# Nanobody design against a Bacillales DUF1292 domain-containing protein

Target sequence: MNETYRETSGLTEAFGPDLILEDERGHEEHYRVVTEMEIDQQHYAVLRLHGDPDEEAFLFRVVPDGDGFIVEDVEDDDEWERAAEVYRQIVCRH

Starting nanobody, numbered sequentially along the chain: QVQLVESGGSLVQPGGSLRLSCAASGRTSSLLAMGWFRQAPGKEREFVAAIRLKSGSTNYADSAKGRFTLSRDNTKNTVYLQMNSLKPDDTAVYYCAALELIRKNWRPEFFAYWGQGTQVTVSS

Folding the sequences together gives this model.
């Protein structure tokens, strides 16, 4: 219910706000970092697909991987719902 | 915070038509999609249709394809579900829902905002 969270910028500071990630088919997709946050020591990011007419935004878990990172789907529904609610609260404050 | 208000639910005969409306108010600029779910007594809430608000792109459940059409009015923050060729199996409370984040599919858990529902009854 009441989670310890904070808005962060680590991914953006390390790699810039524009990221290139590969989709399931190996195609490069360009994302813009919209919001980063940490909830109970777990890092999440909301990324918007660049050039998308719907401006779709997606929530991912961000995990360190060597000198870089991996974005992971948040497959657990409860985890996703908690992180999505934190995102909405952050957006509401701005 | 977004409020959703449905209207248009009614009693109709099999083969009839209805148009449902859902008006969004409040902080609507953050919404990416709106859609409709339905729930018959004793059943789980199931996806009916969704529309992406910026492009107008739509997705339909198999049970709705060919019979239902979802559209939007950009000036009124309103979406409409036109339901044709109604069958008794379409009897349910229809709920409008909206989301701000896309996940993978149109499951109820991924929608942040919900209306109170409007009853559709298809019966002779």
């Amino acid at each position: 219910m009441n989670e310890t969270y904070r808005e962060t910028s680590g991914l953006t500071e390390a790699f810039g706000p524009d990221l290139i990630l590969e989709d399931e088919r190996g195609h490069e997709e360009h994302y813009r970092v919209v919001t980063e946050m940490e909830i109970d020591q777990q890092h999440y990011a909301v990324l918007r697909l660049h050039g998308d007419p719907d401006e779709e935004a997606f929530l991912f878990r961000v995990v360190p991987d060597g000198d870089g990172f991996i974005v992971e789907d948040v497959e657990d529904d409860d985890e996703w719902e908690r992180a999505a609610e934190v995102y909405r609260q952050i957006v509401c404050r701005h | 915070q977004v409020q959703l208000v449905e209207s248009g639910g009614s009693l109709v005969q099999p083969g009839g038509s209805l148009r449902l409306s859902c008006a969004a108010s409040g902080r609507t600029s953050s919404l990416l999609a709106m859609g409709w779910f339905r729930q018959a007594p004793g059943k789980e809430r199931e996806f009916v249709a969704a529309i992406r608000l910026k492009s107008g792109s739509t997705n339909y459940a198999d049970s709705a394809k060919g019979r239902f059409t979802l559209s939007r009015d950009n000036t009124k923050n309103t979406v409409y579900l036109q339901m044709n060729s109604l069958k008794p199996d379409d009897t349910a409370v229809y709920y409008c829902a909206a989301l701000e984040l896309i996940r993978k599919n149109w499951r109820p858990e991924f929608f942040a905002y919900w209306g109170q529902g409007t009853q559709v009854t298809v019966s002779s």

All structures and changes in binding come from a model that evaluates predicted interfaces, not from measurement.

## CDR2 and CDR3 at the target's loop and helix

Trial 1 changes the binder's Arg52 to Ala in the starting design, which is the first template (the best design so far). Arg52 forms salt bridges with the target's Asp54 and Glu56. Our model estimates that the edit greatly diminishes binding. It cannot place the variant reliably, probably because alanine offers this acidic loop neither charge nor reach.

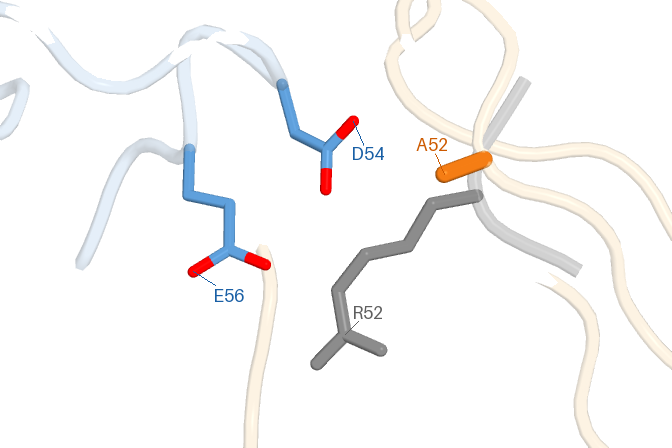
Arg52 to Ala beside Asp54 and Glu56, with the old side chain gray, the new one orange and target residues blue. Each close-up shows one of several predicted models, with close polar atoms joined by dashes; the description keeps to bonds found in a majority of the models.

Trial 2 combines Leu101 to Val with Phe110 to Leu. Leu101 nestles among the target's Val46, Ala57, Trp80, Ala84 and Tyr87, while Phe110 rests on Trp80. The variant is predicted to bind far less strongly. No dependable pose emerges, and the smaller side chains may leave this hydrophobic patch poorly filled.

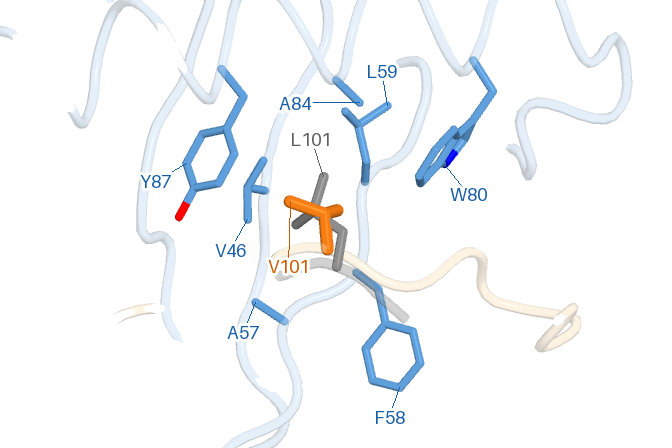
Leu101 to Val among target residues including Val46, Trp80 and Tyr87.

Trial 3 makes Ile102 to Phe and Arg103 to Pro. Ile102 lies against the target's Glu56 and Phe58 and shares a backbone hydrogen bond with Ala57. Arg103 bonds to the backbone of Val74 and Glu75, pairs with Asp77 and touches Trp80. The result is modelled as on par with the template, and is not kept. Phe102 retains isoleucine's contacts, while Pro103 only grazes Trp80. Either arginine's bonds matter little or phenylalanine compensates.

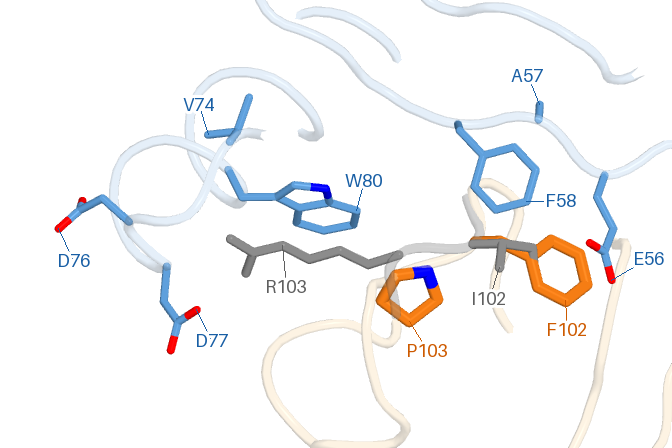
Ile102 to Phe and Arg103 to Pro near the target's Phe58, Asp77 and Trp80.

Trial 4 changes Tyr113 to Arg, where tyrosine just brushes the target's Arg88. Next to the template, the variant is predicted to bind much worse. Its placement is uncertain. So light a contact hardly explains this, though repulsion from Arg88 or lost support for CDR3 could contribute.

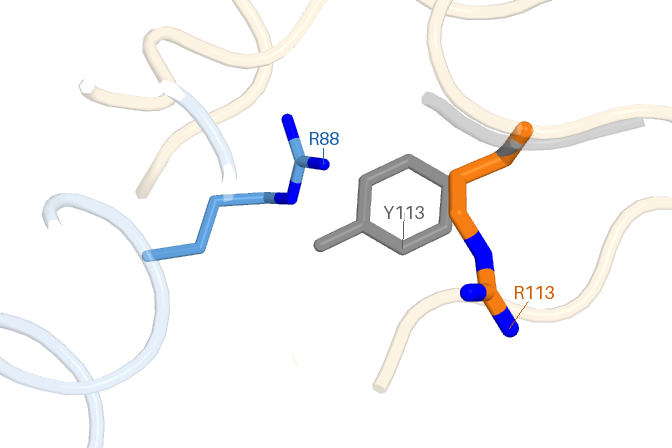
Tyr113 to Arg near the target's Arg88, with the variant laid onto the earlier pose.

Trial 5 tries Ile102 to Met, at the residue contacting the target's Glu56, Ala57 and Phe58. This binder is expected to outbind the template and replaces it. The contacts are unchanged and do not explain the gain, though flexible, unbranched methionine may fit the surface more comfortably.

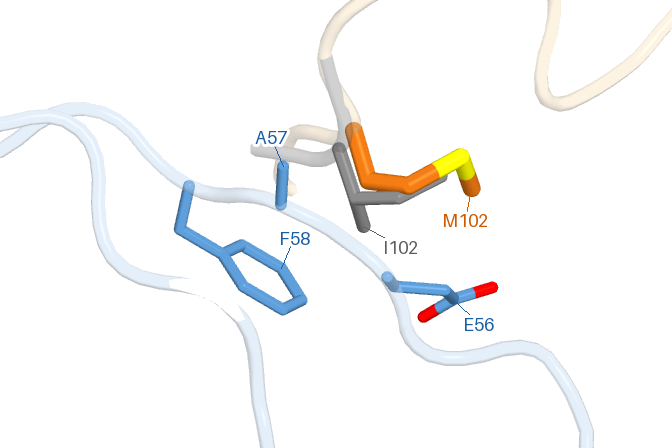
Ile102 to Met beside the target's Glu56, Ala57 and Phe58.

## Around the target's acidic patches

Trial 6 pairs Leu32 to Phe with Glu109 to Arg. Leu32, in CDR1, touches the target's Glu56 and Ala57, and Glu109 skims Glu81. Our model estimates that the pair diminishes binding. Arg109 gains a salt bridge to Asp77, but Phe32 loses Ala57, and the binder's Lys54 no longer rests on the target's Asp54. The bulky ring may disturb the fit at this loop.

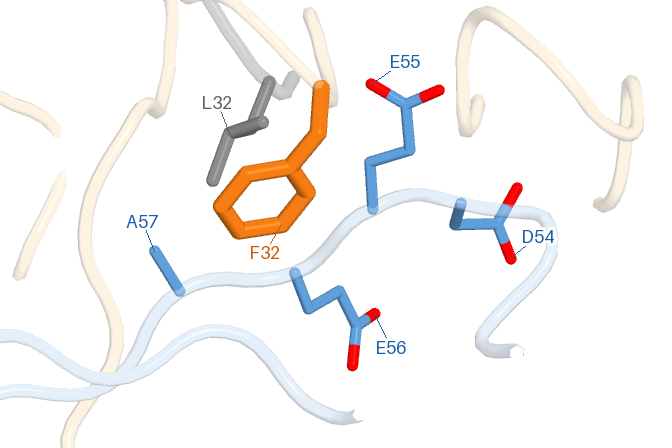
Leu32 to Phe beside the target's Asp54, Glu55, Glu56 and Ala57.

Trial 7 changes Ser55 to Val. Serine hydrogen-bonds to the target's Asp54 through both its side chain and its backbone. The variant is predicted to bind less strongly. Valine touches Pro53 and Asp54 without those bonds, suggesting that nonpolar contact is a poor substitute here.

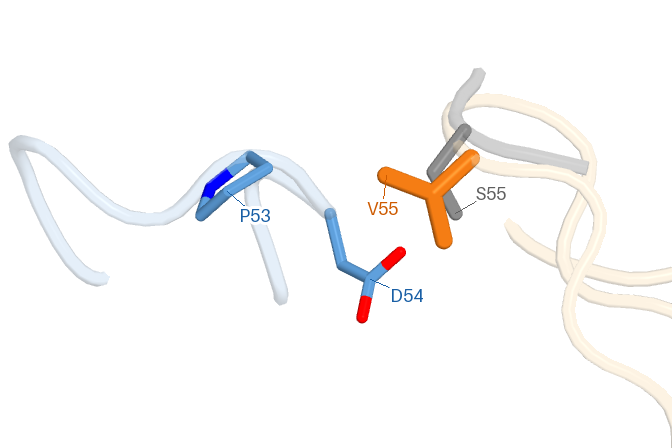
Ser55 to Val beside the target's Pro53 and Asp54.

Trial 8 makes Glu100 to Asp and Phe110 to Tyr. Glu100 leans on the target's Arg88, and Phe110 on Trp80. The result is modelled as a far better binder and becomes the template. Asp100 forms a salt bridge with Arg88, Tyr110 keeps Trp80 while hydrogen-bonding to Asp77, and the binder's Lys104 gains a bond to the backbone of Glu75. The shorter acid may align better and the hydroxyl adds a polar partner, but their contributions cannot be separated.

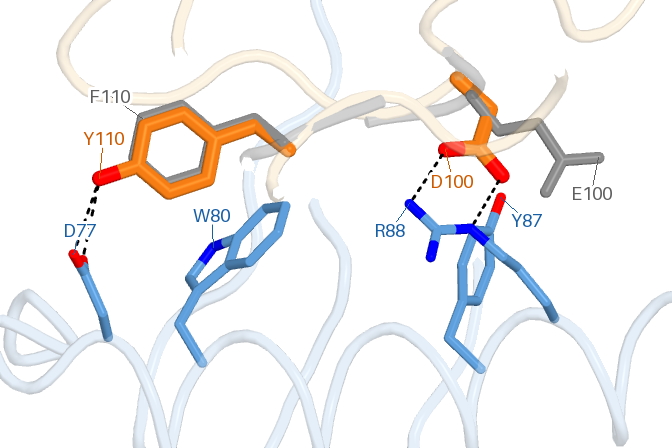
Glu100 to Asp and Phe110 to Tyr near the target's Asp77, Trp80 and Arg88.

## CDR1 and CDR3 along the C-terminal helix

Trial 9 combines Arg27 to Pro with Leu101 to Asn. Arg27 hydrogen-bonds to the backbone of the target's Val91, and Leu101 fills the hydrophobic patch, here including Leu59. Next to the template, the variant is predicted to bind worse. The pose shifts, Pro27 makes no lasting contact, and Asn101 keeps only Trp80. The binder's Leu32 loses its contacts, and its Lys54 approaches the like-charged Arg48 of the target. Polar asparagine plausibly anchors the nanobody poorly.

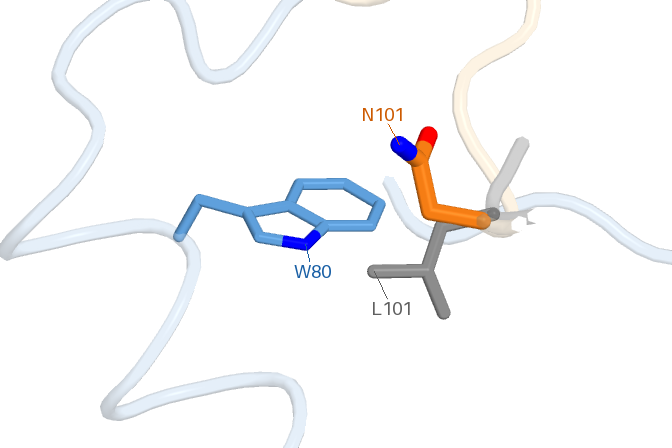
Leu101 to Asn near the target's Trp80, with the old binder laid onto the new pose.

Trial 10 tests Arg27 to Leu, again at the residue bonded to the target's Val91. This binder is expected to match the template, which stays. Leu27 has no consistent contact, so the arginine bond seems dispensable. That points to Asn101 in trial 9, although proline could have its own cost.

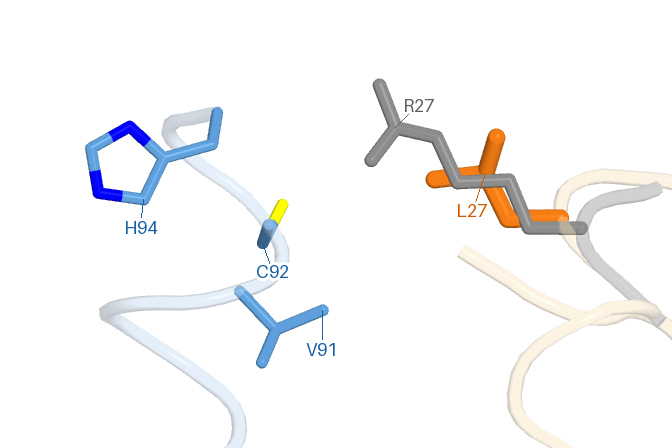
Arg27 to Leu near the target's Val91, Cys92 and His94.

Trial 11 makes Arg107 to Gln and Glu109 to Arg. Arg107 forms a salt bridge with the target's Asp77, and Glu109 lies against Glu81. Our model estimates that the pair boosts binding, and both edits enter the template. Gln107 hardly reaches Asp77, but Arg109 bridges to Asp77, Asp78 and Glu81. Replacing an acid with a base beside this acidic cluster probably helps, which also casts suspicion on Phe32 in trial 6.

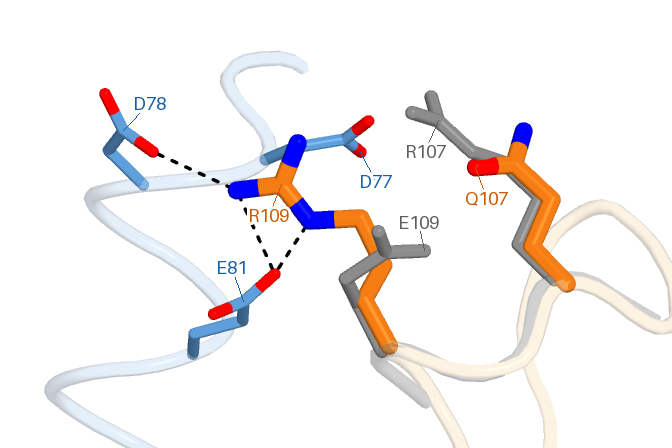
Arg107 to Gln and Glu109 to Arg beside the target's Asp77, Asp78 and Glu81.

## The acidic loop and its flanking contacts

Trial 12 pairs Arg27 to Phe with Ser55 to Tyr, replacing residues hydrogen-bonded to the target's Val91 and Asp54, respectively. The variant is expected to bind far less strongly. Phe27 rests on Val91 and Tyr55 on Pro53 and Asp54, with none of the old bonds. Trials 7 and 10 make losing serine the likelier cause.

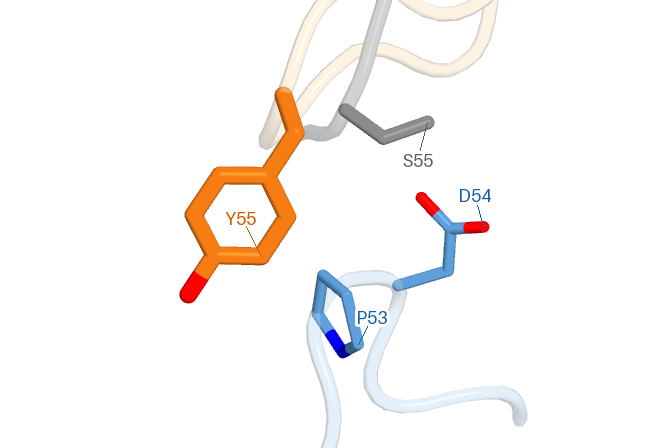
Ser55 to Tyr beside the target's Pro53 and Asp54.

Trial 13 makes Ser55 to Asp and Arg109 to Glu. Serine bonds to the target's Asp54, and arginine to Asp77, Asp78 and Glu81. The result is computed to be a much poorer binder than the template. The model settles on no clear pose. Each edit puts an acid next to target acids, so repulsion is plausible at both sites.

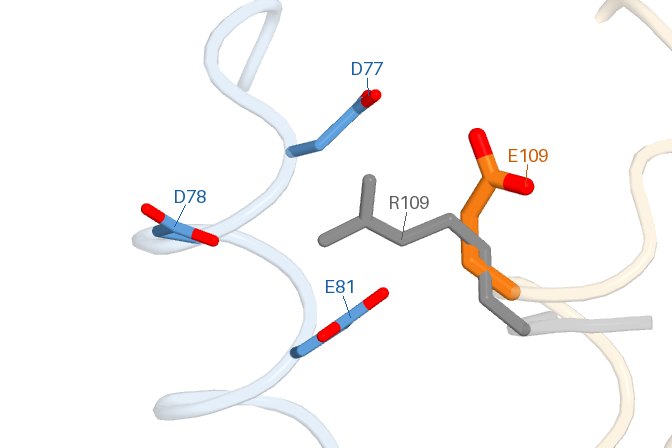
Arg109 to Glu beside the target's Asp77, Asp78 and Glu81.

Trial 14 combines Met102 to Pro with Arg103 to Ile. Met102 pairs with the backbone of the target's Ala57 and touches Glu56 and Phe58, while Arg103 engages Val74, Glu75, Asp77 and Trp80. Next to the template, the variant is predicted to bind far worse. Its position is unresolved. Since Arg103 was replaceable in trial 3, Pro102 is the stronger suspect, as it lacks a backbone NH and constrains the loop.

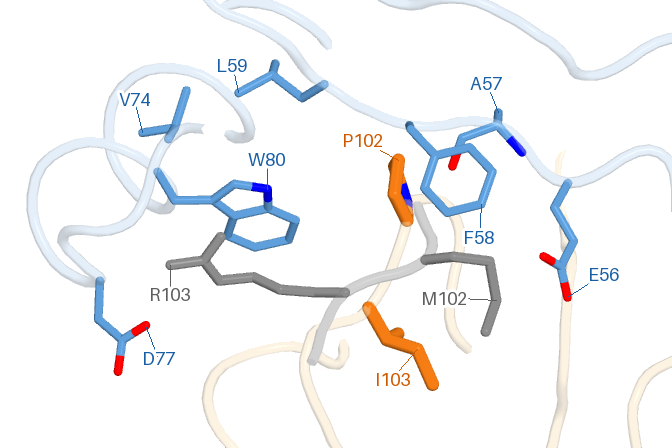
Met102 to Pro and Arg103 to Ile near the target's Ala57, Phe58 and Trp80, laid onto the earlier pose.

Trial 15 makes Leu32 to Phe and Arg109 to Tyr. Leucine contacts the target's Glu56 and Ala57, and arginine the acidic cluster around Asp77. This binder is expected to underperform the template badly. No trustworthy pose results. Tyrosine cannot form salt bridges, and Phe32 may again fit poorly.

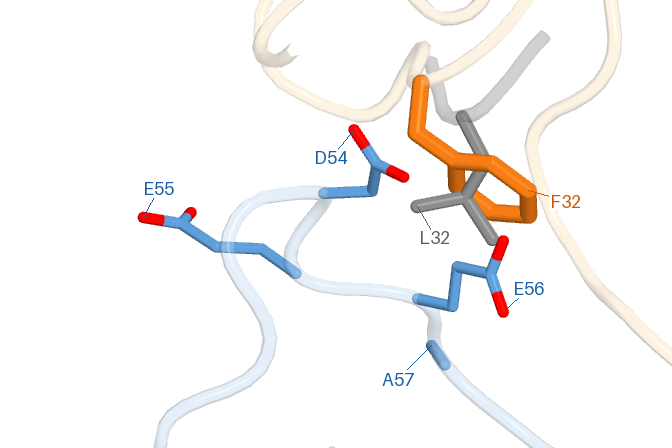
Leu32 to Phe near the target's Asp54, Glu55, Glu56 and Ala57.

Trial 16 pairs Arg52 to Lys with Arg109 to Ile. Arg52 bridges to the target's Asp54 and Glu56, and Arg109 to Asp77, Asp78 and Glu81. Our model estimates that the pair sharply diminishes binding. The docking is uncertain. Isoleucine removes a charge, and lysine may not reproduce arginine's broad, forked bonding, so either could be responsible.

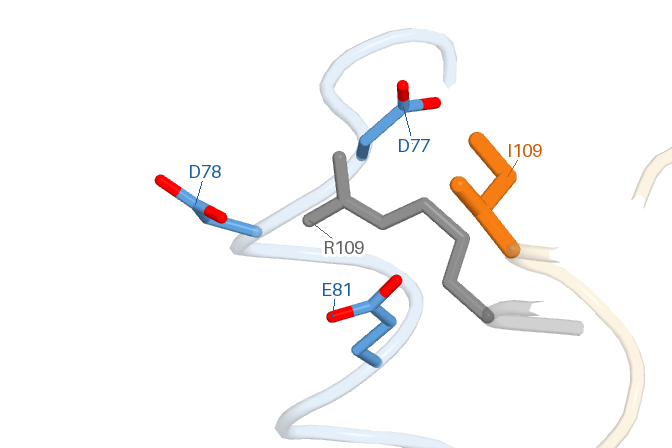
Arg109 to Ile beside the target's Asp77, Asp78 and Glu81.

## The hydrophobic patch and Arg88

Trial 17 combines Leu101 to Asn with Ala112 to Val. Leu101 occupies the patch around the target's Trp80, and Ala112 touches Arg88. The variant is predicted to bind far less strongly. It cannot be placed with confidence. Asparagine again seems ill suited to nonpolar surroundings, and valine may add crowding.

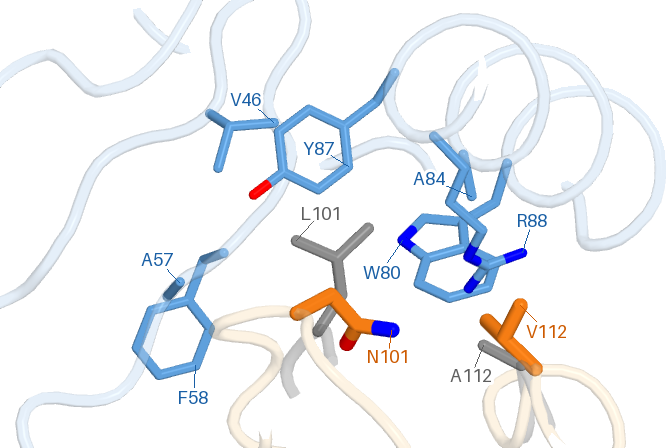
Leu101 to Asn and Ala112 to Val near the target's Trp80, Tyr87 and Arg88, laid onto the earlier pose.

Trial 18 makes Asp100 to Tyr and Met102 to Leu. Asp100 forms a salt bridge with the target's Arg88, and Met102 contacts Glu56, Ala57 and Phe58. The result is modelled as a far poorer binder than the template. Leu102 keeps methionine's contacts. Tyr100 touches Tyr87 and Arg88 and bonds to the backbone of Ala84 and Arg88, but the salt bridge goes, as does the contact from the binder's Ala112. These losses may outweigh the new bonds, though leucine could share the cost.

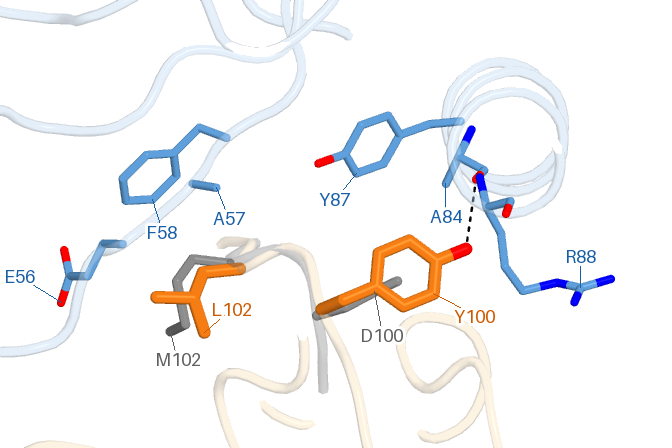
Asp100 to Tyr and Met102 to Leu near the target's Phe58, Tyr87 and Arg88.

## The whole interface

The best design is the template from trial 11, carrying Glu100 to Asp, Ile102 to Met, Arg107 to Gln, Glu109 to Arg and Phe110 to Tyr. It has a confidently modelled interface and is predicted to bind far better than the start.

Final sequence: QVQLVESGGSLVQPGGSLRLSCAASGRTSSLLAMGWFRQAPGKEREFVAAIRLKSGSTNYADSAKGRFTLSRDNTKNTVYLQMNSLKPDDTAVYYCAALDLMRKNWQPRYFAYWGQGTQVTVSS

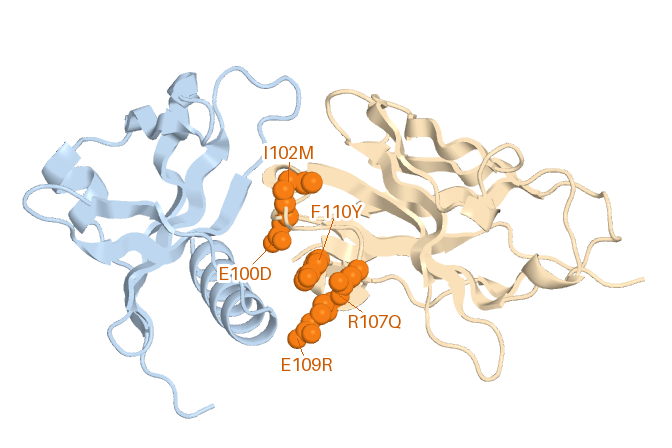
The final complex, with the target pale blue, the binder pale orange and side chains that differ from the start as orange spheres.

The predictions favor a hydrophobic center surrounded by complementary charges. At the center, they favor binder Leu101 in the patch around the target's Trp80, Tyr110 against Trp80 and Asp77, and Met102 with its backbone paired to Ala57. Around it, they favor Arg52 and a small, hydrogen-bonding Ser55 at the Asp54 loop, Arg109 facing Asp77, Asp78 and Glu81, and Asp100 opposite Arg88. Binder Tyr113 appears worth keeping despite its light contact, whereas Arg27 tolerates leucine.

The predictions disfavor alanine at binder position 52, valine at 55 and arginine at 113. Less certainly, because the evidence comes from paired edits, they also argue against a smaller or polar residue at 101, proline at 102, aromatic bulk at 32, 55 or 100, and acids facing either of the target's acidic patches.